Engineer: A glutamate on the target takes hydrogen bonds from three consecutive backbone positions of our antibody Fv. The target is a Streptomyces acyl carrier protein: MSEHSESYDTVVSVLVGKFQFVRDDLSPEVTVEEVGLDSLGRAEFALCLRQETGVAQDEDGLTGESTLADVARALAS

The starting Fv, numbered sequentially along each chain, is: VH: QVQLQESGPGLVAPSQSLSITCTVSGFSLTSYAVNWVRQPPGKGLEWLGMIFIPGETEYNSALKSRLSISKDNSKSQVFLKMNSLHTDDTARYYCARQQFAALAYWGQGTTVTVSS VL: DIVLTQSPASLSASVGETVTITCRASGNINDFLAWYQQKQGKSPQLLVYYASNLYDGVPSRFSGSGSGTQYSLKINSLQPDDFGSYYCQHSFLGSTFGGGTKLEIK

Folding the sequences together gives this model.
Amino acid sequence: MSEHSESYDTVVSVLVGKFQFVRDDLSPEVTVEEVGLDSLGRAEFALCLRQETGVAQDEDGLTGESTLADVARALAS
Amino acid sequence: QVQLQESGPGLVAPSQSLSITCTVSGFSLTSYAVNWVRQPPGKGLEWLGMIFIPGETEYNSALKSRLSISKDNSKSQVFLKMNSLHTDDTARYYCARQQFAALAYWGQGTTVTVSS
Amino acid sequence: DIVLTQSPASLSASVGETVTITCRASGNINDFLAWYQQKQGKSPQLLVYYASNLYDGVPSRFSGSGSGTQYSLKINSLQPDDFGSYYCQHSFLGSTFGGGTKLEIK
């Protein structure tokens, strides 16, 4: 399994498990805003990702326009 | 399939250092954090610490002065070192992959006995 | 450091009964709580993550609930296979395990 697929699984796991989004509504091409996260939700999402991975998201690095694939790519080191 | 396997010394004398290697397969250390947990015979689970994707670590505060966790991403290995061993450090030592803010995949563990 | 107080320390119950194990945190852990089952001689197995999500393959008679500082694991209709030890774990700003609950089936 590629690093991108593994990191994407992490993104989906947080969105489904912590934020209760529906897995079938998520795809790599959907943006964070389209999923339904506002600025406060994006801050909480960034915190959950950091708690999971240790990878910090910059204040401007995770925007509503970021796709789930973009977020996943940023998690792999 | 995801696998983790611990390899350690078995028997170690008090005051010496413990080194355990966790070899992983089926996933990349650039994508998942790894935790260390121990269990003394007949007792509960004790979290020791973890290493995150970028290489930063967190440790059990009671043991922090004696612990060091590191990894080699290219070899798919995570390392635990514990200094100044006591007989109370006798335990089964596990590594586990983090997912869901939890430990979904565990190694089988390796027993370390600290005895004179 | 956040301390998890798990109760009871031991529990005996009959097949078919419903049991509840509790885990109390000394501070808010924001649902970063997991439950594990450990059978004798085996590695722990994840049952529940993020307080209430059932891990894949875990029977639906297991359920997690709670929020803030109070969390529970409920096992409906106990089966002989449920014998073993249970642990809670938080992963909010570091990590700690609860002291464990030994479940003995009568």

What surrounds that glutamate?

Analyst: It is target Glu52, held by heavy-chain residues 99 to 101 in CDR-H3. CDR-H1 meets target Glu3 and Glu6, CDR-H2 lies against Thr53 to Val55, and the light chain covers Gly17, Lys18 and Gln51. All structures and binding effects here are model predictions, not experimental findings.

Engineer: Are heavy-chain arginine in place of Ser28, lysine in place of Tyr32, leucine in place of Phe52 and asparagine in place of Gln99 likely to hurt the interaction?

Analyst: Yes, they likely hurt it badly. Arg28 forms a salt bridge with target Glu6, and Leu52 keeps the old packing. But Lys32 gives up tyrosine's packing on Glu6, and Asn99 loses the backbone bond to Glu52. No single mutation can be blamed.

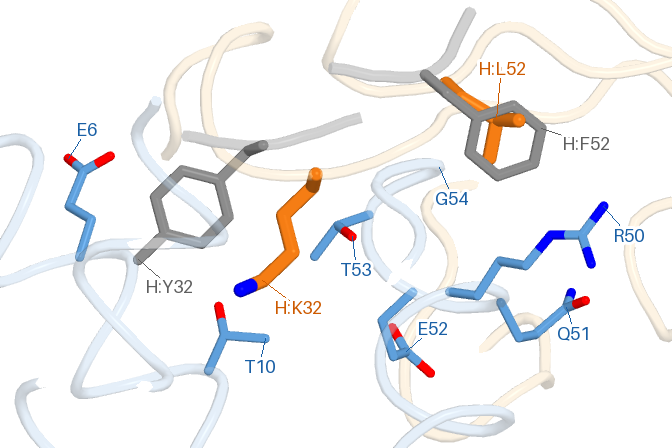
Heavy-chain leucine in place of Phe52 and lysine in place of Tyr32 near target Glu6, Thr53 and Gly54, with old side chains gray, new ones orange and target residues blue. The close-ups each come from a single predicted structure, whose polar contacts are dashed; the text goes by what most predictions agree on, which may be fewer bonds.

Engineer: Does the variant with lysine in place of heavy-chain Gln98 and isoleucine in place of light-chain Tyr50 lose affinity?

Analyst: Yes, predicted affinity falls sharply. Gln98 bonds to the backbone of target Gln51 and Glu52, and Tyr50 rests on Gly17 and Lys18. The variant has no reliable pose to show what replaces those contacts.

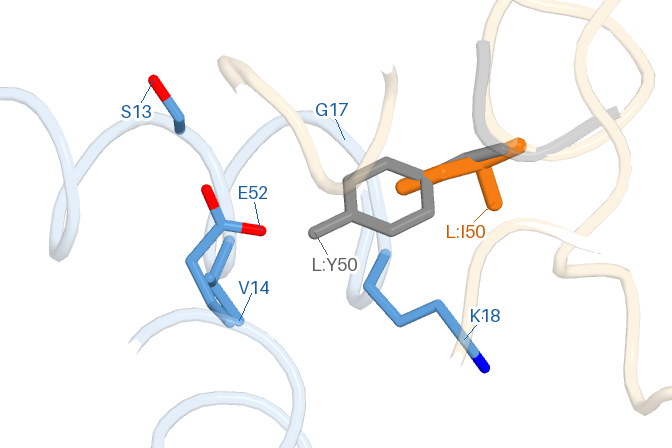
Light-chain isoleucine in place of Tyr50, overlaid on the earlier pose near target Gly17 and Lys18.

Engineer: Do glutamate in place of heavy-chain Ser28 and leucine in place of light-chain Tyr50 render the binder less effective?

Analyst: Yes, less effective in the model. Glu28 loses the backbone bond to target Glu6, perhaps through charge repulsion, while Leu50 keeps Gly17 but lets go of Lys18. Either could be responsible.

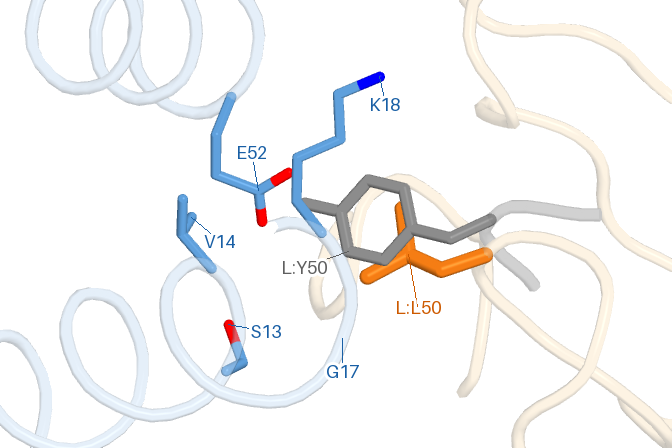
Light-chain leucine in place of Tyr50, with target Gly17 and Lys18.

Engineer: Is glutamate in place of light-chain Phe92 likely to hurt?

Analyst: No, it is predicted to help, and it enters the working design. Phenylalanine only grazes target Gln51, whereas glutamate packs against it, and light-chain Leu93 now reaches target Arg50. A polar side chain plausibly suits this polar patch.

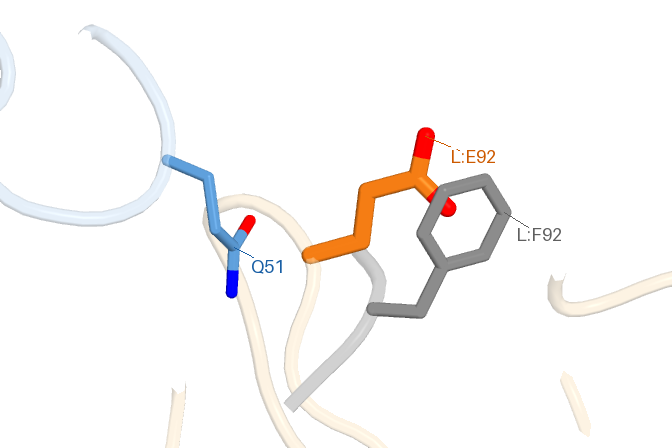
Light-chain glutamate in place of Phe92, beside target Gln51.

Engineer: Does the variant with glutamine in place of light-chain Asn30 lose affinity?

Analyst: No, predicted affinity is preserved. Both residues bond to target Lys18 through their backbone, so side-chain length probably matters little. Asn30 stays.

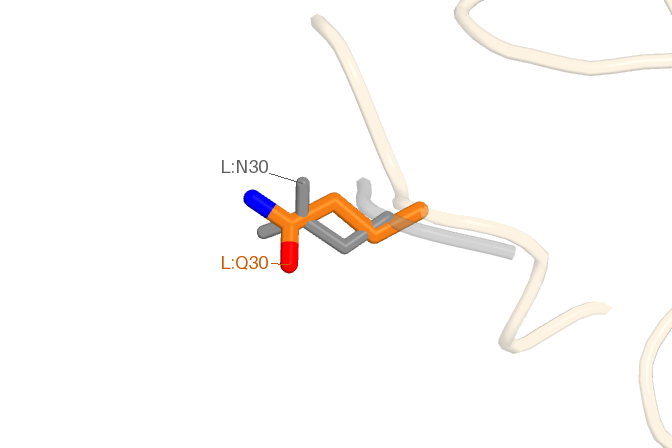
Light-chain glutamine in place of Asn30, with no target residue close enough to draw.

Engineer: Does alanine in place of heavy-chain Ile53 make the binder less effective?

Analyst: Yes, far less in the model. Isoleucine packs on target Thr53 and pairs with it backbone to backbone. Alanine loses both contacts, and CDR-H1 loses its bonds to Glu3, suggesting that the larger side chain seats the surrounding loops.

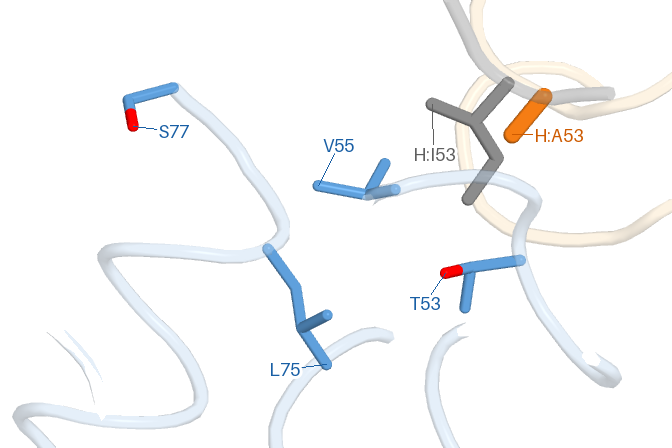
Heavy-chain alanine in place of Ile53, near target Thr53, Val55 and Leu75.

Engineer: Take heavy-chain tryptophan in place of Phe52 and asparagine in place of Gln98, plus light-chain asparagine in place of Asp31 and phenylalanine in place of Glu92. Is that likely to hurt?

Analyst: Yes, it likely does. Trp52 spreads onto target Gln51 and Glu52, Asn98 bonds to the Glu52 backbone instead of Gln51, and Asn31 just brushes Lys18. Restoring Phe92 undoes the packing on Gln51 and Arg50, which may account for some of the loss.

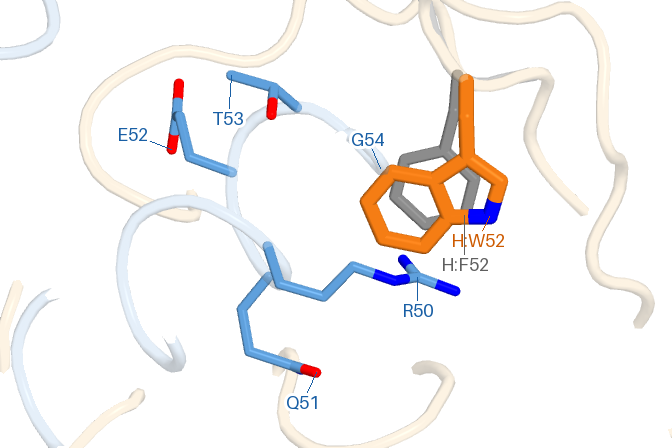
Heavy-chain tryptophan in place of Phe52, along target Gln51 to Gly54.

Engineer: Is affinity lost with heavy-chain tyrosine in place of Phe27, isoleucine in place of Thr30 and leucine in place of Ile53, plus tryptophan in place of light-chain Tyr49?

Analyst: Yes, the predicted loss is large, and no dependable pose emerges. Isoleucine lacks the hydroxyl that Thr30 offers target Glu3, and leucine branches differently where Ile53 meets Thr53. Phe27 and Tyr49 have only marginal contacts to begin with. The cause remains unresolved.

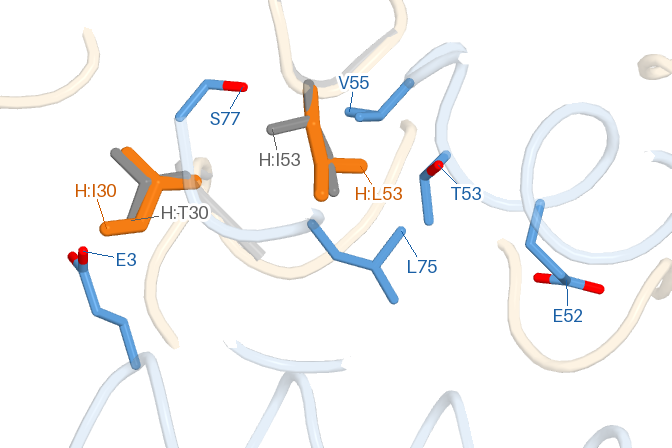
Heavy-chain leucine in place of Ile53 and isoleucine in place of Thr30, overlaid on the earlier pose near target Glu3 and Thr53.

Engineer: Does glycine in place of heavy-chain Ser31 render the binder less effective?

Analyst: No, about equally effective in the model. Serine's bonds to target Glu3 and Glu6 disappear, so they seem dispensable. Ser31 stays.

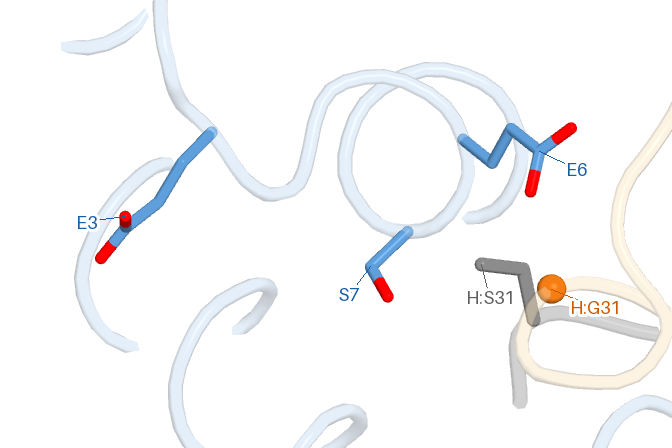
Heavy-chain glycine in place of Ser31, near target Glu3, Glu6 and Ser7.

Engineer: Is phenylalanine in place of light-chain Tyr50 likely to hurt?

Analyst: Yes, it likely weakens binding. Both rings pack on target Gly17 and Lys18, so the contacts don't explain the cost of removing the hydroxyl.

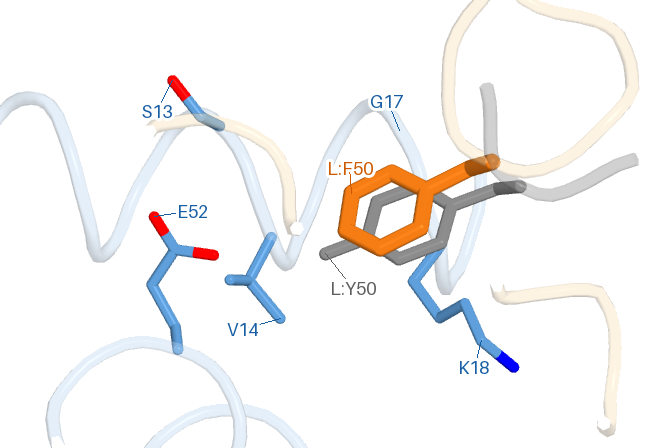
Light-chain phenylalanine in place of Tyr50, against target Gly17 and Lys18.

Engineer: Does the variant with glutamate in place of heavy-chain Gln99 lose affinity?

Analyst: Yes, a great deal, as predicted by the model. In the working design, Gln99 only skims target Ser13 and Glu52. Glutamate gains a backbone bond to Glu52, but placing negative charge beside that acid probably costs more.

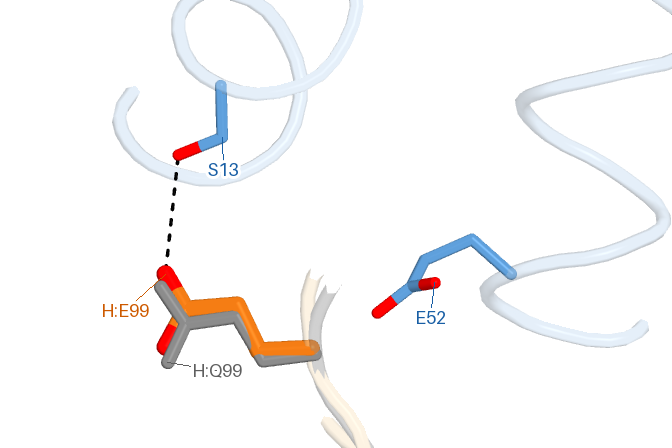
Heavy-chain glutamate in place of Gln99, near target Ser13 and Glu52.

Engineer: Do leucine in place of heavy-chain Ala101 and tryptophan in place of light-chain Tyr50 make the binder less effective?

Analyst: Yes, far less in the model. Leu101 keeps its backbone bond and adds packing on target Gln51 and Glu52, while Trp50 extends to Ser13 and Val14. Light-chain Leu93 leaves Arg50, but the contacts hardly explain so large a drop.

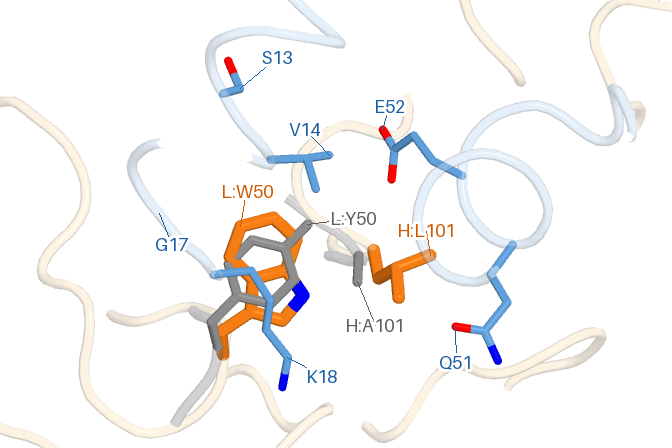
Light-chain tryptophan in place of Tyr50 and heavy-chain leucine in place of Ala101, near target Val14, Lys18 and Glu52.

Engineer: Are lysine in place of heavy-chain Gln99 and aspartate in place of light-chain Phe32 likely to hurt?

Analyst: No, they are predicted to help, and both join the working design. Lys99 turns a faint contact into a salt bridge with target Asp9. Asp32 trades packing on Lys18, Cys48 and Gln51 for a salt bridge with Lys18. Charge pairing probably outweighs the lost packing, including that of light-chain Glu92 on Gln51, though the mutations share the credit.

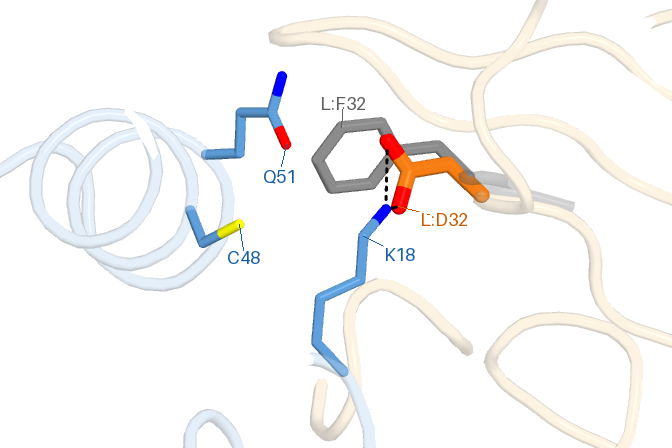
Light-chain aspartate in place of Phe32, near target Lys18, Cys48 and Gln51.

Engineer: Does the variant with only tryptophan in place of light-chain Tyr50 lose affinity?

Analyst: No, predicted affinity holds. The larger ring adds target Ser13 and Val14 to Gly17 and Lys18 without a clear benefit, so the working design is unchanged.

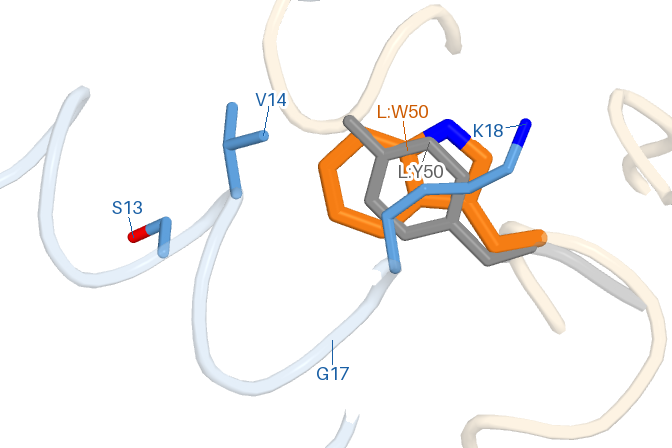
Light-chain tryptophan in place of Tyr50, over target Ser13, Val14, Gly17 and Lys18.

Engineer: Does glutamate in place of light-chain Tyr50 render the binder less effective?

Analyst: Yes, far less in the model, with no trustworthy pose. Although target Lys18 is nearby, an acid apparently cannot replace a ring lying flat over Gly17.

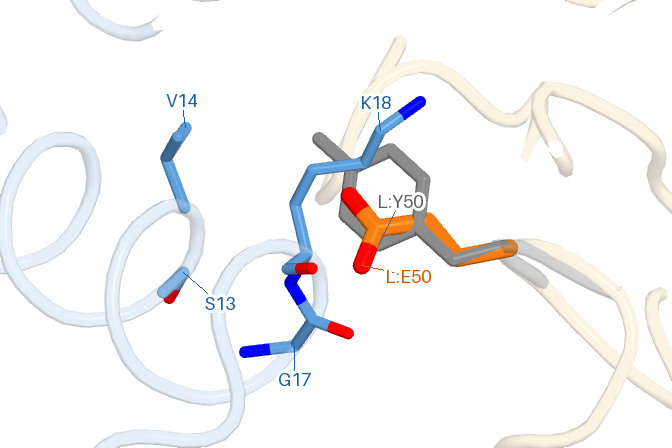
Light-chain glutamate in place of Tyr50, overlaid on the earlier pose near target Gly17 and Lys18.

Engineer: Are heavy-chain valine in place of Ile53, glutamine in place of Glu56 and leucine in place of Ala101, plus tryptophan in place of light-chain Tyr50, likely to hurt?

Analyst: No, they are predicted to help, and all are kept. Val53 preserves the contacts with target Thr53 and adds Val55. Gln56 bonds to the Gly54 backbone, which glutamate only grazes. Leu101 and Trp50 broaden their packing as before. That pair fares badly in an earlier design, so its effect seems to depend on the accompanying residues.

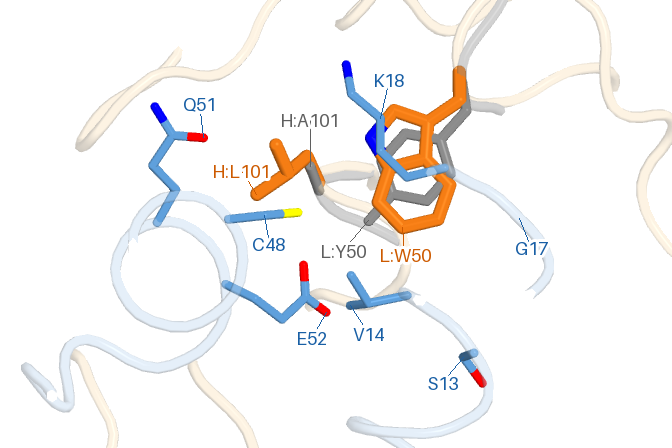
Light-chain tryptophan in place of Tyr50 and heavy-chain leucine in place of Ala101, near target Ser13, Lys18, Gln51 and Glu52.

Engineer: Which design is best overall?

Analyst: This last one, with a confidently modelled interface and far better predicted binding than the start: VH: QVQLQESGPGLVAPSQSLSITCTVSGFSLTSYAVNWVRQPPGKGLEWLGMIFVPGQTEYNSALKSRLSISKDNSKSQVFLKMNSLHTDDTARYYCARQKFLALAYWGQGTTVTVSS VL: DIVLTQSPASLSASVGETVTITCRASGNINDDLAWYQQKQGKSPQLLVYWASNLYDGVPSRFSGSGSGTQYSLKINSLQPDDFGSYYCQHSELGSTFGGGTKLEIK

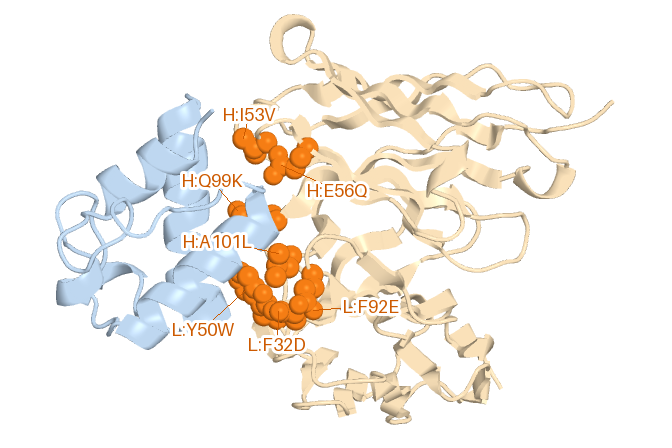
The final complex, with the target pale blue, the binder pale orange and changed side chains as orange spheres.

Engineer: What does this target want from a binder?

Analyst: The predictions favor CDR-H3 backbone bonds around target Glu52, flanked by matched charges: heavy-chain lysine at 99 for Asp9 and light-chain aspartate at 32 for Lys18. Heavy-chain 53 suits isoleucine or valine against target Thr53, light-chain 50 suits tyrosine or tryptophan over Gly17, and light-chain 92 prefers glutamate to phenylalanine. Light-chain 30 and heavy-chain 31 tolerate the changes tried.

They disfavor an acid at heavy-chain 99, alanine at heavy-chain 53, and phenylalanine or glutamate at light-chain 50. Extra contact alone does not ensure better predicted binding, so bulky additions need judging alongside their neighbors.